Engineer: The target is phosphatidylethanolamine-binding protein 4 from Eurotiales, possibly a single domain, and its site features a histidine set between two prolines in a loop. Its sequence is: MATTITTTTTTITTTTDTLQKHQIIGDILAPGTKIPYNLQIKWPSATLCKPGQAIHRDATQPCPEVWVDPPPENPGKAGTFVLLMVDPDLTRRHDTTFGQVRHWLAVRASVDSFGRVKDLDDTISPYVGPAPLPVPHLPGSPHPSRYTFILCRHKDSAPNPALHIDPDSLRDEFEGQPGELGKASQDMIDRMRFNTQRFIERNGLEVVGATFMFVEGNLKSGVANLGLAAQGIGDKIVGK

The starting 67-residue minibinder is: SRFRRALRALIRFLRSLPGVEVFIIPASDSDDDDDDDDKALIGVKTKKAFGFAVLYLDEGRIYLKFI

Structure prediction before any mutation:
């Protein structure tokens, strides 16, 4: 007895499959989300070609180029796009206390006939590279962040639709703290407790492409020593 | 608590470094007295950069992770 489905099959791991396997779909994007395009993220000294690559932290600091792969067939009908970069893993995997950190939110973007995403300098949240402090991520952390890039299109063709970002309760808690932060610090506070899925749904967006990376750091004597000293103090107090 | 002592020691150490400013964003559940504090968001400013880090306790070990 044979159920006829496909007699010859080549199994191809899609972007959707990889993002599902790493729980990007589910944790950041709504269950059942399909990812029709891959994204390539290009820095001067590194390229994120496939989801889940490890990219050296120093390479990620300048603002990258973003390319849709393969290029869309009808670029003149592509519509208006939103590009988002988030880190959902601030502490333990699946701990939502601080929500997601939005590292980049560019609006009113376009995609050209070669697949390049253009107009990425029109930002609500300008690009801030992973771990922007010069202290590298320590080796052996059990919970590396899945830095995720998401390209969305507006479902509605209305010109210049306003984007709604839900209020952030961290701002209210922090605004009572006198004298410790400038405006740049306020911008970082405003990026926290972000909920990508809710943002996409609230604003009538649909996912066009997505990818993610892990970020590696070099251990440098001076900067790494600061991180190790801080961890050693913590372990000593805890009794380890 | 153990975590709070580690946090205070870390903050004191970081503030002792020249050119380093530190602030804390607490992340406790205000209504649950049974929760031990096990994480804090920390802003760190140096001459070269400003960024955020999280100090968190997991399985008896404290980690510092920069964002």
């Amino acid at each position: 007895m044979a159920t006829t489905i496909t007699t010859t099959t080549t199994t191809i791991t899609t972007t959707t499959d990889t993002l599902q396997k790493h729980q990007i779909i589910g944790d950041i994007l709504a269950p059942g989300t399909k990812i029709p395009y891959n994204l390539q993220i290009k820095w001067p000294s590194a390229t994120l070609c496939k989801p889940g690559q490890a990219i050296h932290r120093d390479a990620t600091q300048p603002c990258p180029e973003v390319w849709v792969d393969p290029p869309p067939e009808n670029p003149g009908k592509a519509g208006t796009f939103v590009l988002l970069m988030v880190d959902p893993d601030l502490t333990r995997r699946h701990d939502t206390t601080f929500g997601q950190v939005r590292h980049w939110l560019a609006v009113r973007a376009s995609v050209d006939s070669f697949g390049r995403v253009k107009d990425l300098d029109d930002t609500i949240s300008p690009y801030v590279g992973p771990a922007p402090l010069p202290v590298p991520h320590l080796p052996g952390s059990p919970h590396p962040s899945r830095y995720t890039f998401i390209l969305c299109r507006h479902k509605d063709s209305a010109p210049n639709p306003a984007l709604h970002i839900d209020p952030d309760s961290l701002r209210d808690e922090f605004e009572g703290q006198p004298g410790e932060l400038g405006k740049a610090s306020q911008d970082m506070i405003d990026r926290m407790r972000f909920n990508t899925q809710r943002f996409i749904e609230r604003n009538g967006l649909e996912v066009v492409g997505a990818t993610f990376m892990f970020v590696e750091g070099n251990l440098k004597s001076g900067v790494a020593n600061l991180g190790l000293a801080a961890q050693g103090i913590g372990d000593k107090i805890v009794g380890k | 608590s153990r975590f709070r002592r580690a946090l205070r020691a870390l903050i004191r150490f970081l503030r002792s470094l020249p050119g380093v400013e530190v602030f804390i964003i607490p992340a406790s559940d205000s209504d649950d007295d049974d929760d031990d504090d096990d994480k804090a968001l920390i802003g760190v400013k140096t001459k070269k950069a400003f960024g955020f880090a999280v100090l968190y306790l997991d399985e008896g070990r404290i980690y510092l992770k920069f964002i």

What does R5Q do in the opening round?

Analyst: The modelled interface is essentially unchanged, so the starting design stays. Every structure and outcome here is computed, not measured. In the binder's helix, Gln5 rests against target Ile237 as Arg5 does, which suggests the charge matters little.

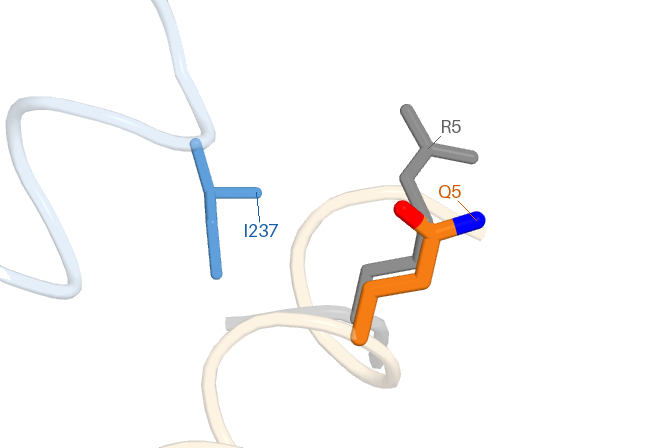
R5Q beside target Ile237, with the old side chain gray, the new one orange and target residues blue. The close-ups each come from a single predicted structure, whose polar contacts are dashed; a bond that most other predictions lack is treated as absent in the text.

Engineer: What about K39E, G51H and K65Y together?

Analyst: The modelled interface deteriorates sharply, leaving no reliable pose. The original binder's Lys39 forms a salt bridge with target Asp95, while its Lys65 hydrogen-bonds to target Ser145 and the backbone of Asp89 and His143. Glutamate could repel Asp95 and tyrosine may not fit that polar niche, but no substitution can be singled out.

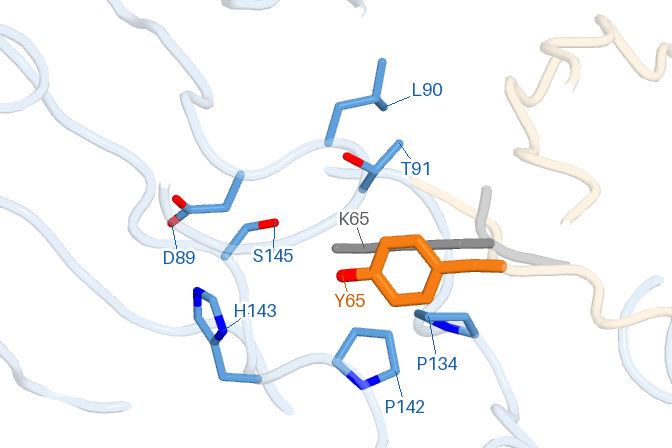
K65Y with target Asp89, Thr91, His143 and Ser145.

Engineer: And F23W, in the first strand?

Analyst: The modelled interface holds level, so Phe23 stays. The larger ring keeps target Leu181 and reaches Phe174, while binder Tyr56 loses its packing against target His143. These may offset each other.

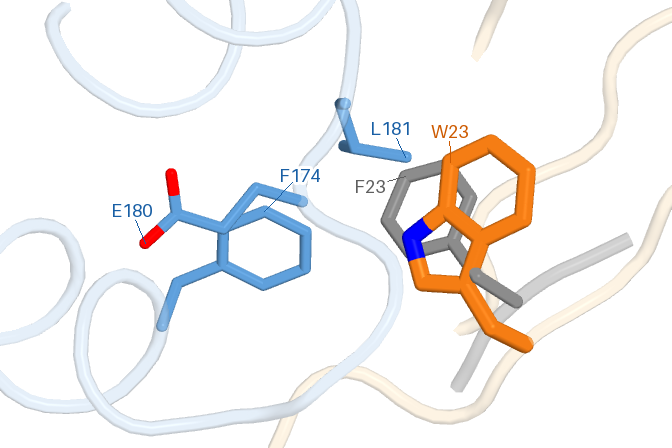
F23W with target Phe174, Glu180 and Leu181.

Engineer: How does a round of L14V, D38G and G60A fare?

Analyst: The modelled interface deteriorates, and its pose is uncertain. Binder Leu14 only grazes target Leu226, and loop residues Asp38 and Gly60 have no lasting partners, so contacts explain little.

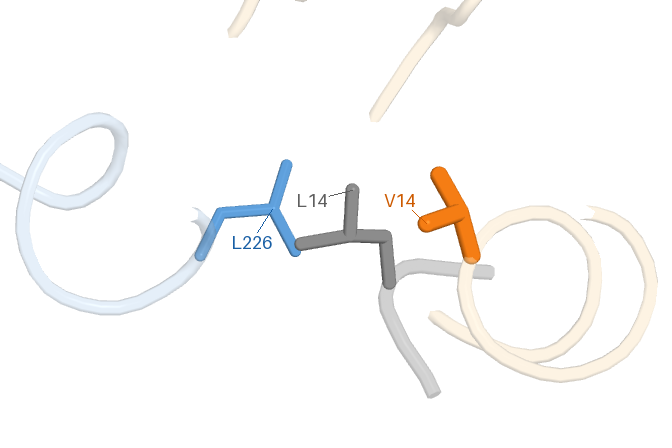
L14V near target Leu226.

Engineer: What happens with F50I, in the third strand?

Analyst: The modelled interface improves, making this the best design so far. Both side chains lie against target Met188. Elsewhere, binder Tyr56 gains a hydrogen bond to target His143 and Lys65 gains one to the target's Thr91 backbone, though binder Val54 leaves Thr91. The smaller hydrophobic residue may let the sheet settle differently.

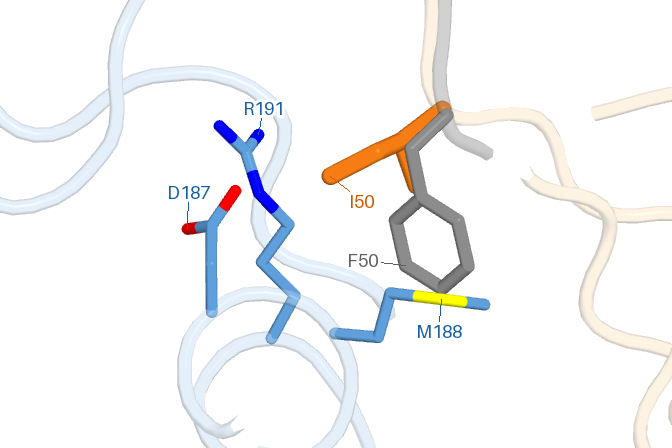
F50I with target Asp187, Met188 and Arg191, the old binder overlaid on the new pose.

Engineer: On that design, what do A40G, G43D and I62H do?

Analyst: The modelled interface deteriorates severely, with no dependable pose. The original residues, all in binder strands, only brush target Phe98, Met188 and Val238, respectively. A flexible glycine and new polar groups might unsettle the sheet, but their effects cannot be separated.

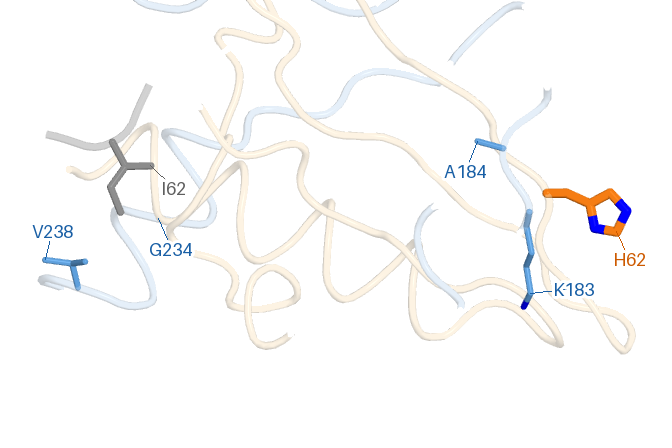
I62H, overlaid on the earlier design's pose, with target Lys183, Ala184, Gly234 and Val238.

Engineer: Take I24V, K48S and Y56F as a group.

Analyst: With these the modelled interface improves, and all are carried forward. Binder positions 24 and 48 have no persistent target contacts before or after. Phe56, lacking tyrosine's hydroxyl, keeps target Thr91 but loses contact with His143, hydrogen bond included. The binder shifts, gaining contacts with target Glu180, Ser185 and Ile189 and shedding others with Met188 and Met192. Which substitution helps is unresolved.

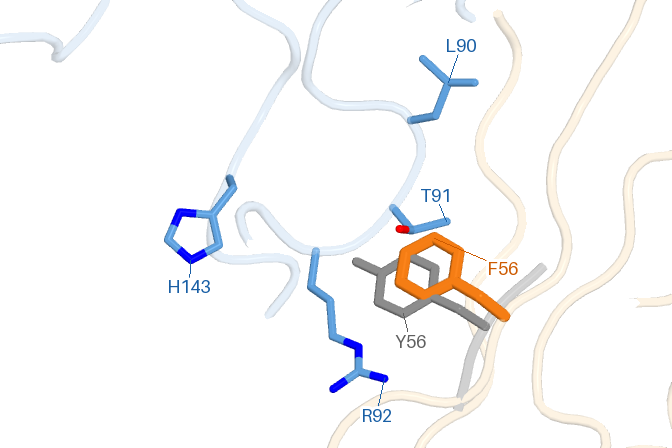
Y56F with target Leu90, Thr91, Arg92 and His143.

Engineer: Does reversing a charge with R61E matter?

Analyst: Yes, the modelled interface deteriorates. Arg61, in the binder's fourth strand, skims target Pro139 and Gly140, whereas glutamate finds no stable partner. The pose moves and binder Val54 loses target Phe98, so the effect may be indirect.

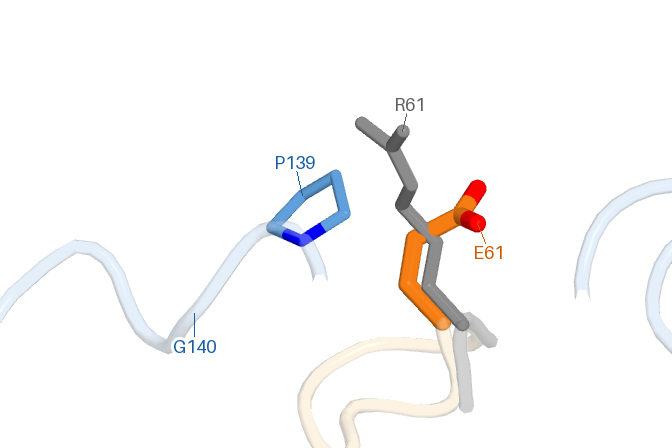
R61E near target Pro139 and Gly140.

Engineer: What about Y63T, along the same strand?

Analyst: It makes the modelled interface deteriorate. Binder Tyr63 lies against target Gly140 and Ser141 and hydrogen-bonds to the Gly140 backbone. Threonine hardly reaches either, so its hydroxyl probably sits too far from that loop.

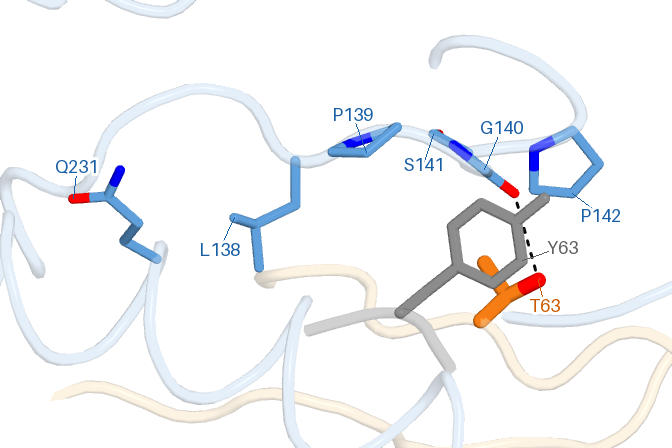
Y63T with target Pro139, Gly140, Ser141 and Pro142.

Engineer: And A9I, in the helix?

Analyst: Against the best design so far, the modelled interface deteriorates. Isoleucine turns a glancing contact with target Ile233 into real packing, but the binder moves, and its first strand loses contacts with target Phe174, Ser185 and Ile189. The local gain seems to cost more elsewhere.

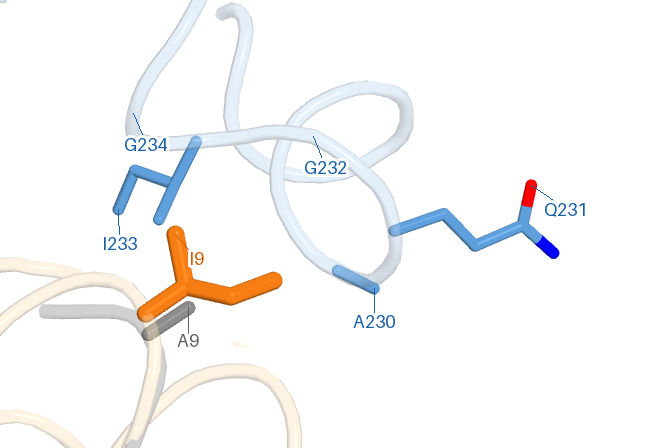
A9I with target Ala230, Ile233 and Gly234, the old binder overlaid on the new pose.

Engineer: How does Y63R compare?

Analyst: The modelled interface deteriorates, and Tyr63 stays. Arginine reaches target Pro142 but gives up the packing and hydrogen bond at Gly140. Taken with threonine, this suggests that neither length nor a hydroxyl alone replaces tyrosine.

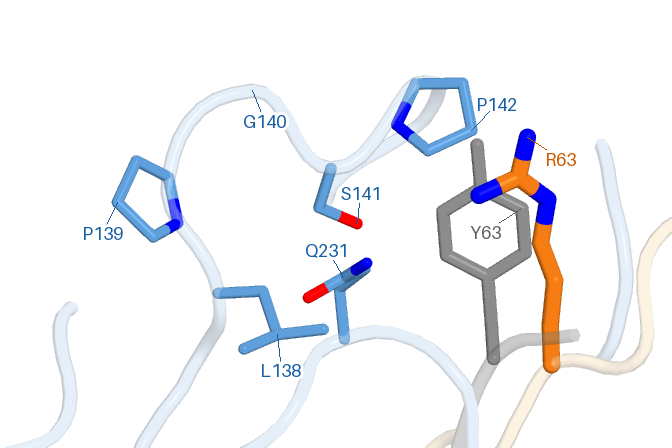
Y63R with target Gly140, Ser141 and Pro142.

Engineer: What comes of V22P?

Analyst: In this round the modelled interface deteriorates. Binder Val22 has only a faint contact with target Leu181, and proline has none that lasts. Lacking a backbone NH, proline may distort the first strand, which would fit neighbouring Phe23 losing target Phe174 and Ser185.

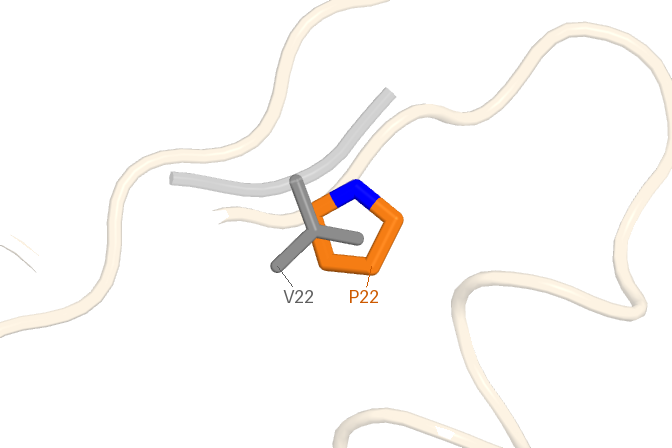
V22P, the old binder overlaid on the new pose, with no target residue close enough to draw.

Engineer: Suppose A27V, V54Y and R61M come together.

Analyst: Then the modelled interface deteriorates greatly, and no trustworthy pose emerges. Binder Ala27 and Val54 both sit against target Phe98, with Val54 also touching Thr91. Enlarging them could crowd that patch, but Arg61 changes too, so the cause stays open.

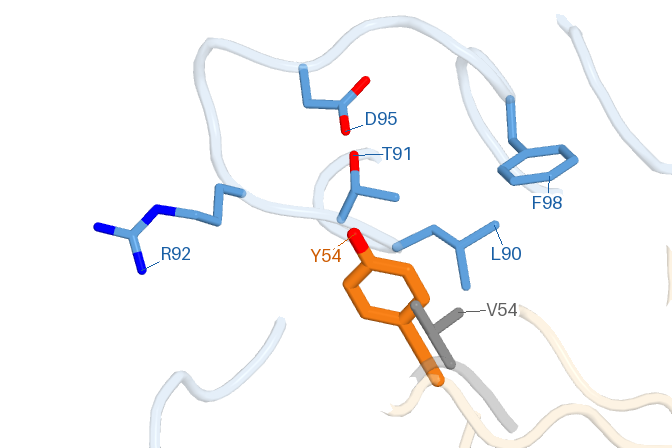
V54Y with target Leu90, Thr91, Arg92, Asp95 and Phe98.

Engineer: And V54T alone?

Analyst: The modelled interface improves, and Thr54 joins the best design so far. It trades target Phe98 for Leu90, keeps Thr91, and hydrogen-bonds to the Leu90 backbone. Threonine offers valine's shape plus a hydroxyl, which plausibly suits this loop. As the pose shifts, the binder's first strand exchanges some earlier contacts for target Met188 and Met192, and its Pro26 backbone bonds to target Arg193.

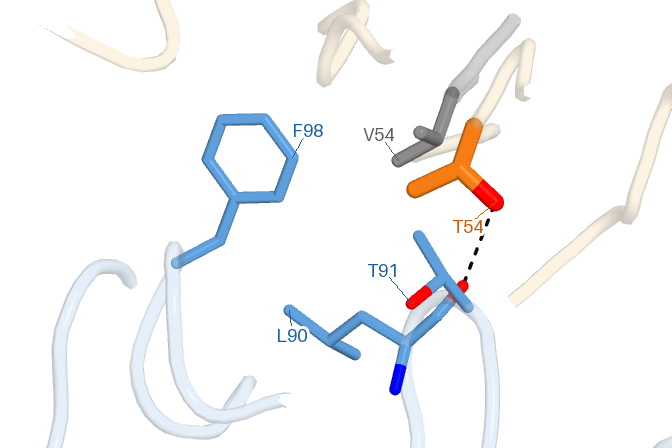
V54T with target Leu90, Thr91 and Phe98.

Engineer: What does D58E do on top of that?

Analyst: It leaves the modelled interface about where it is, so Asp58 stays. Either acid, at this position in the binder's third strand, forms a salt bridge with target Arg92 and a hydrogen bond to His143. Glutamate's added packing against His143 brings no evident benefit.

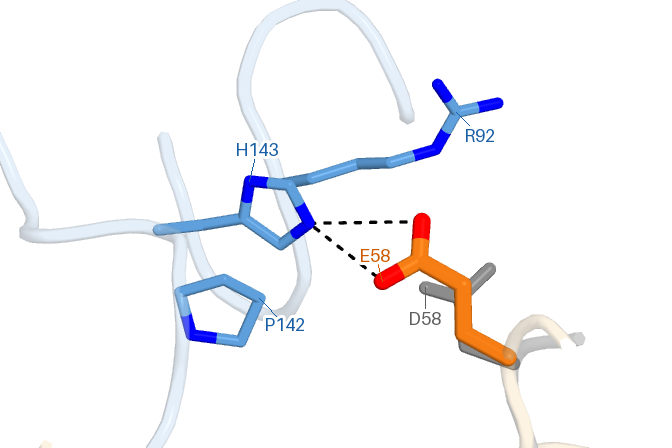
D58E with target Arg92, Pro142 and His143.

Engineer: What about F13S, in the helix?

Analyst: The modelled interface neither improves nor deteriorates, and Phe13 is kept. By now the binder's ring only grazes target Ile237, while serine contacts Ile233. The ring apparently contributes little in this pose.

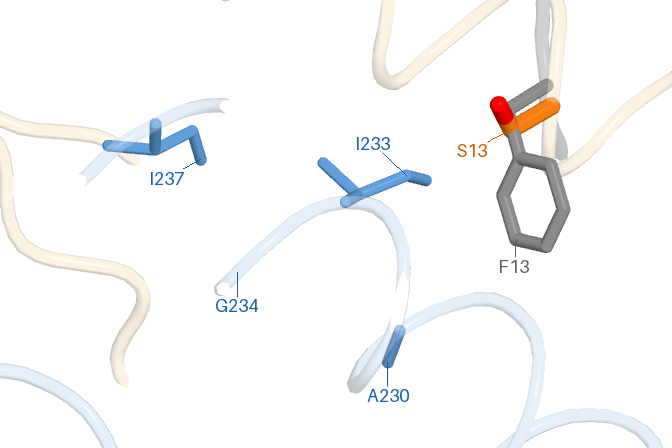
F13S with target Ala230, Ile233, Gly234 and Ile237.

Engineer: And F56L, D58Q and F66V together?

Analyst: The modelled interface comes out much the same, so none is adopted. Binder Leu56 keeps target Thr91 but loses His143, which Phe56 touches in the current pose. Gln58 hydrogen-bonds to target Arg92 and His143 without a salt bridge. Val66 keeps target Ala131 and Val135 but loses Leu133, Leu138 and Pro139. The pose shifts and binder Leu64 meets target Val135, so compensation may mask individual costs.

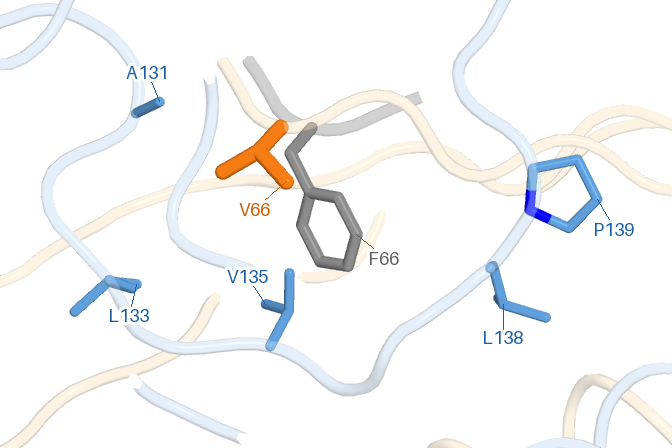
F66V with target Ala131, Leu133, Val135, Leu138 and Pro139.

Engineer: Which design is best overall?

Analyst: The one carrying I24V, K48S, F50I, V54T and Y56F. Its modelled interface improves greatly on the start and is confidently predicted. Its sequence is: SRFRRALRALIRFLRSLPGVEVFVIPASDSDDDDDDDDKALIGVKTKSAIGFATLFLDEGRIYLKFI

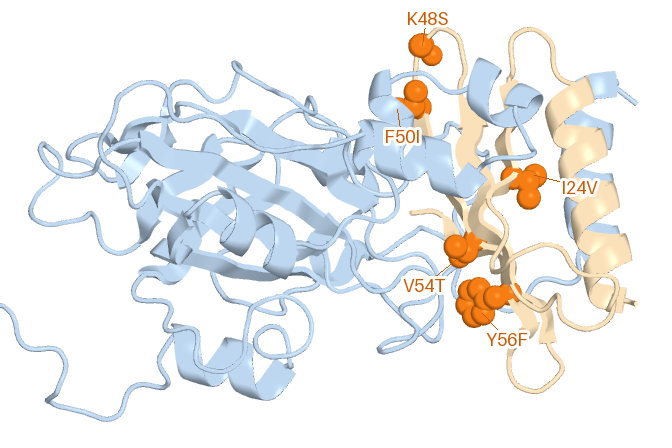
The whole final complex, with the target pale blue, the binder pale orange and side chains that differ from the start as orange spheres.

Engineer: So what does this target want from a binder?

Analyst: The predictions favor a sheet that combines hydrophobic packing with well-placed polar groups. Binder Phe23, Ile25, Ile50 and Phe52 cover the patch around target Met188 and Met192, with isoleucine preferred to phenylalanine at 50. Binder Ala27 and Leu41 meet target Phe98, while Phe66 and Ile67 lie along the loop around target Ala131.

For the polar contacts, they favor a small hydroxyl-bearing residue at binder position 54, facing the target's Leu90 backbone, and tyrosine at 63 beside the loop around target Pro142. Binder position 58 accepts either acid toward target Arg92 and His143, and glutamine within a combination. Binder Lys39 pairs with target Asp95, and Lys65 bonds to target Ser145 and nearby backbone, though neither is tested alone.

The predictions disfavor proline at binder position 22, isoleucine's bulk at 9, glutamate at 61, and threonine or arginine at 63. Enlarging binder positions 27 and 54 or replacing those two lysines also looks risky, but that evidence comes only from grouped substitutions.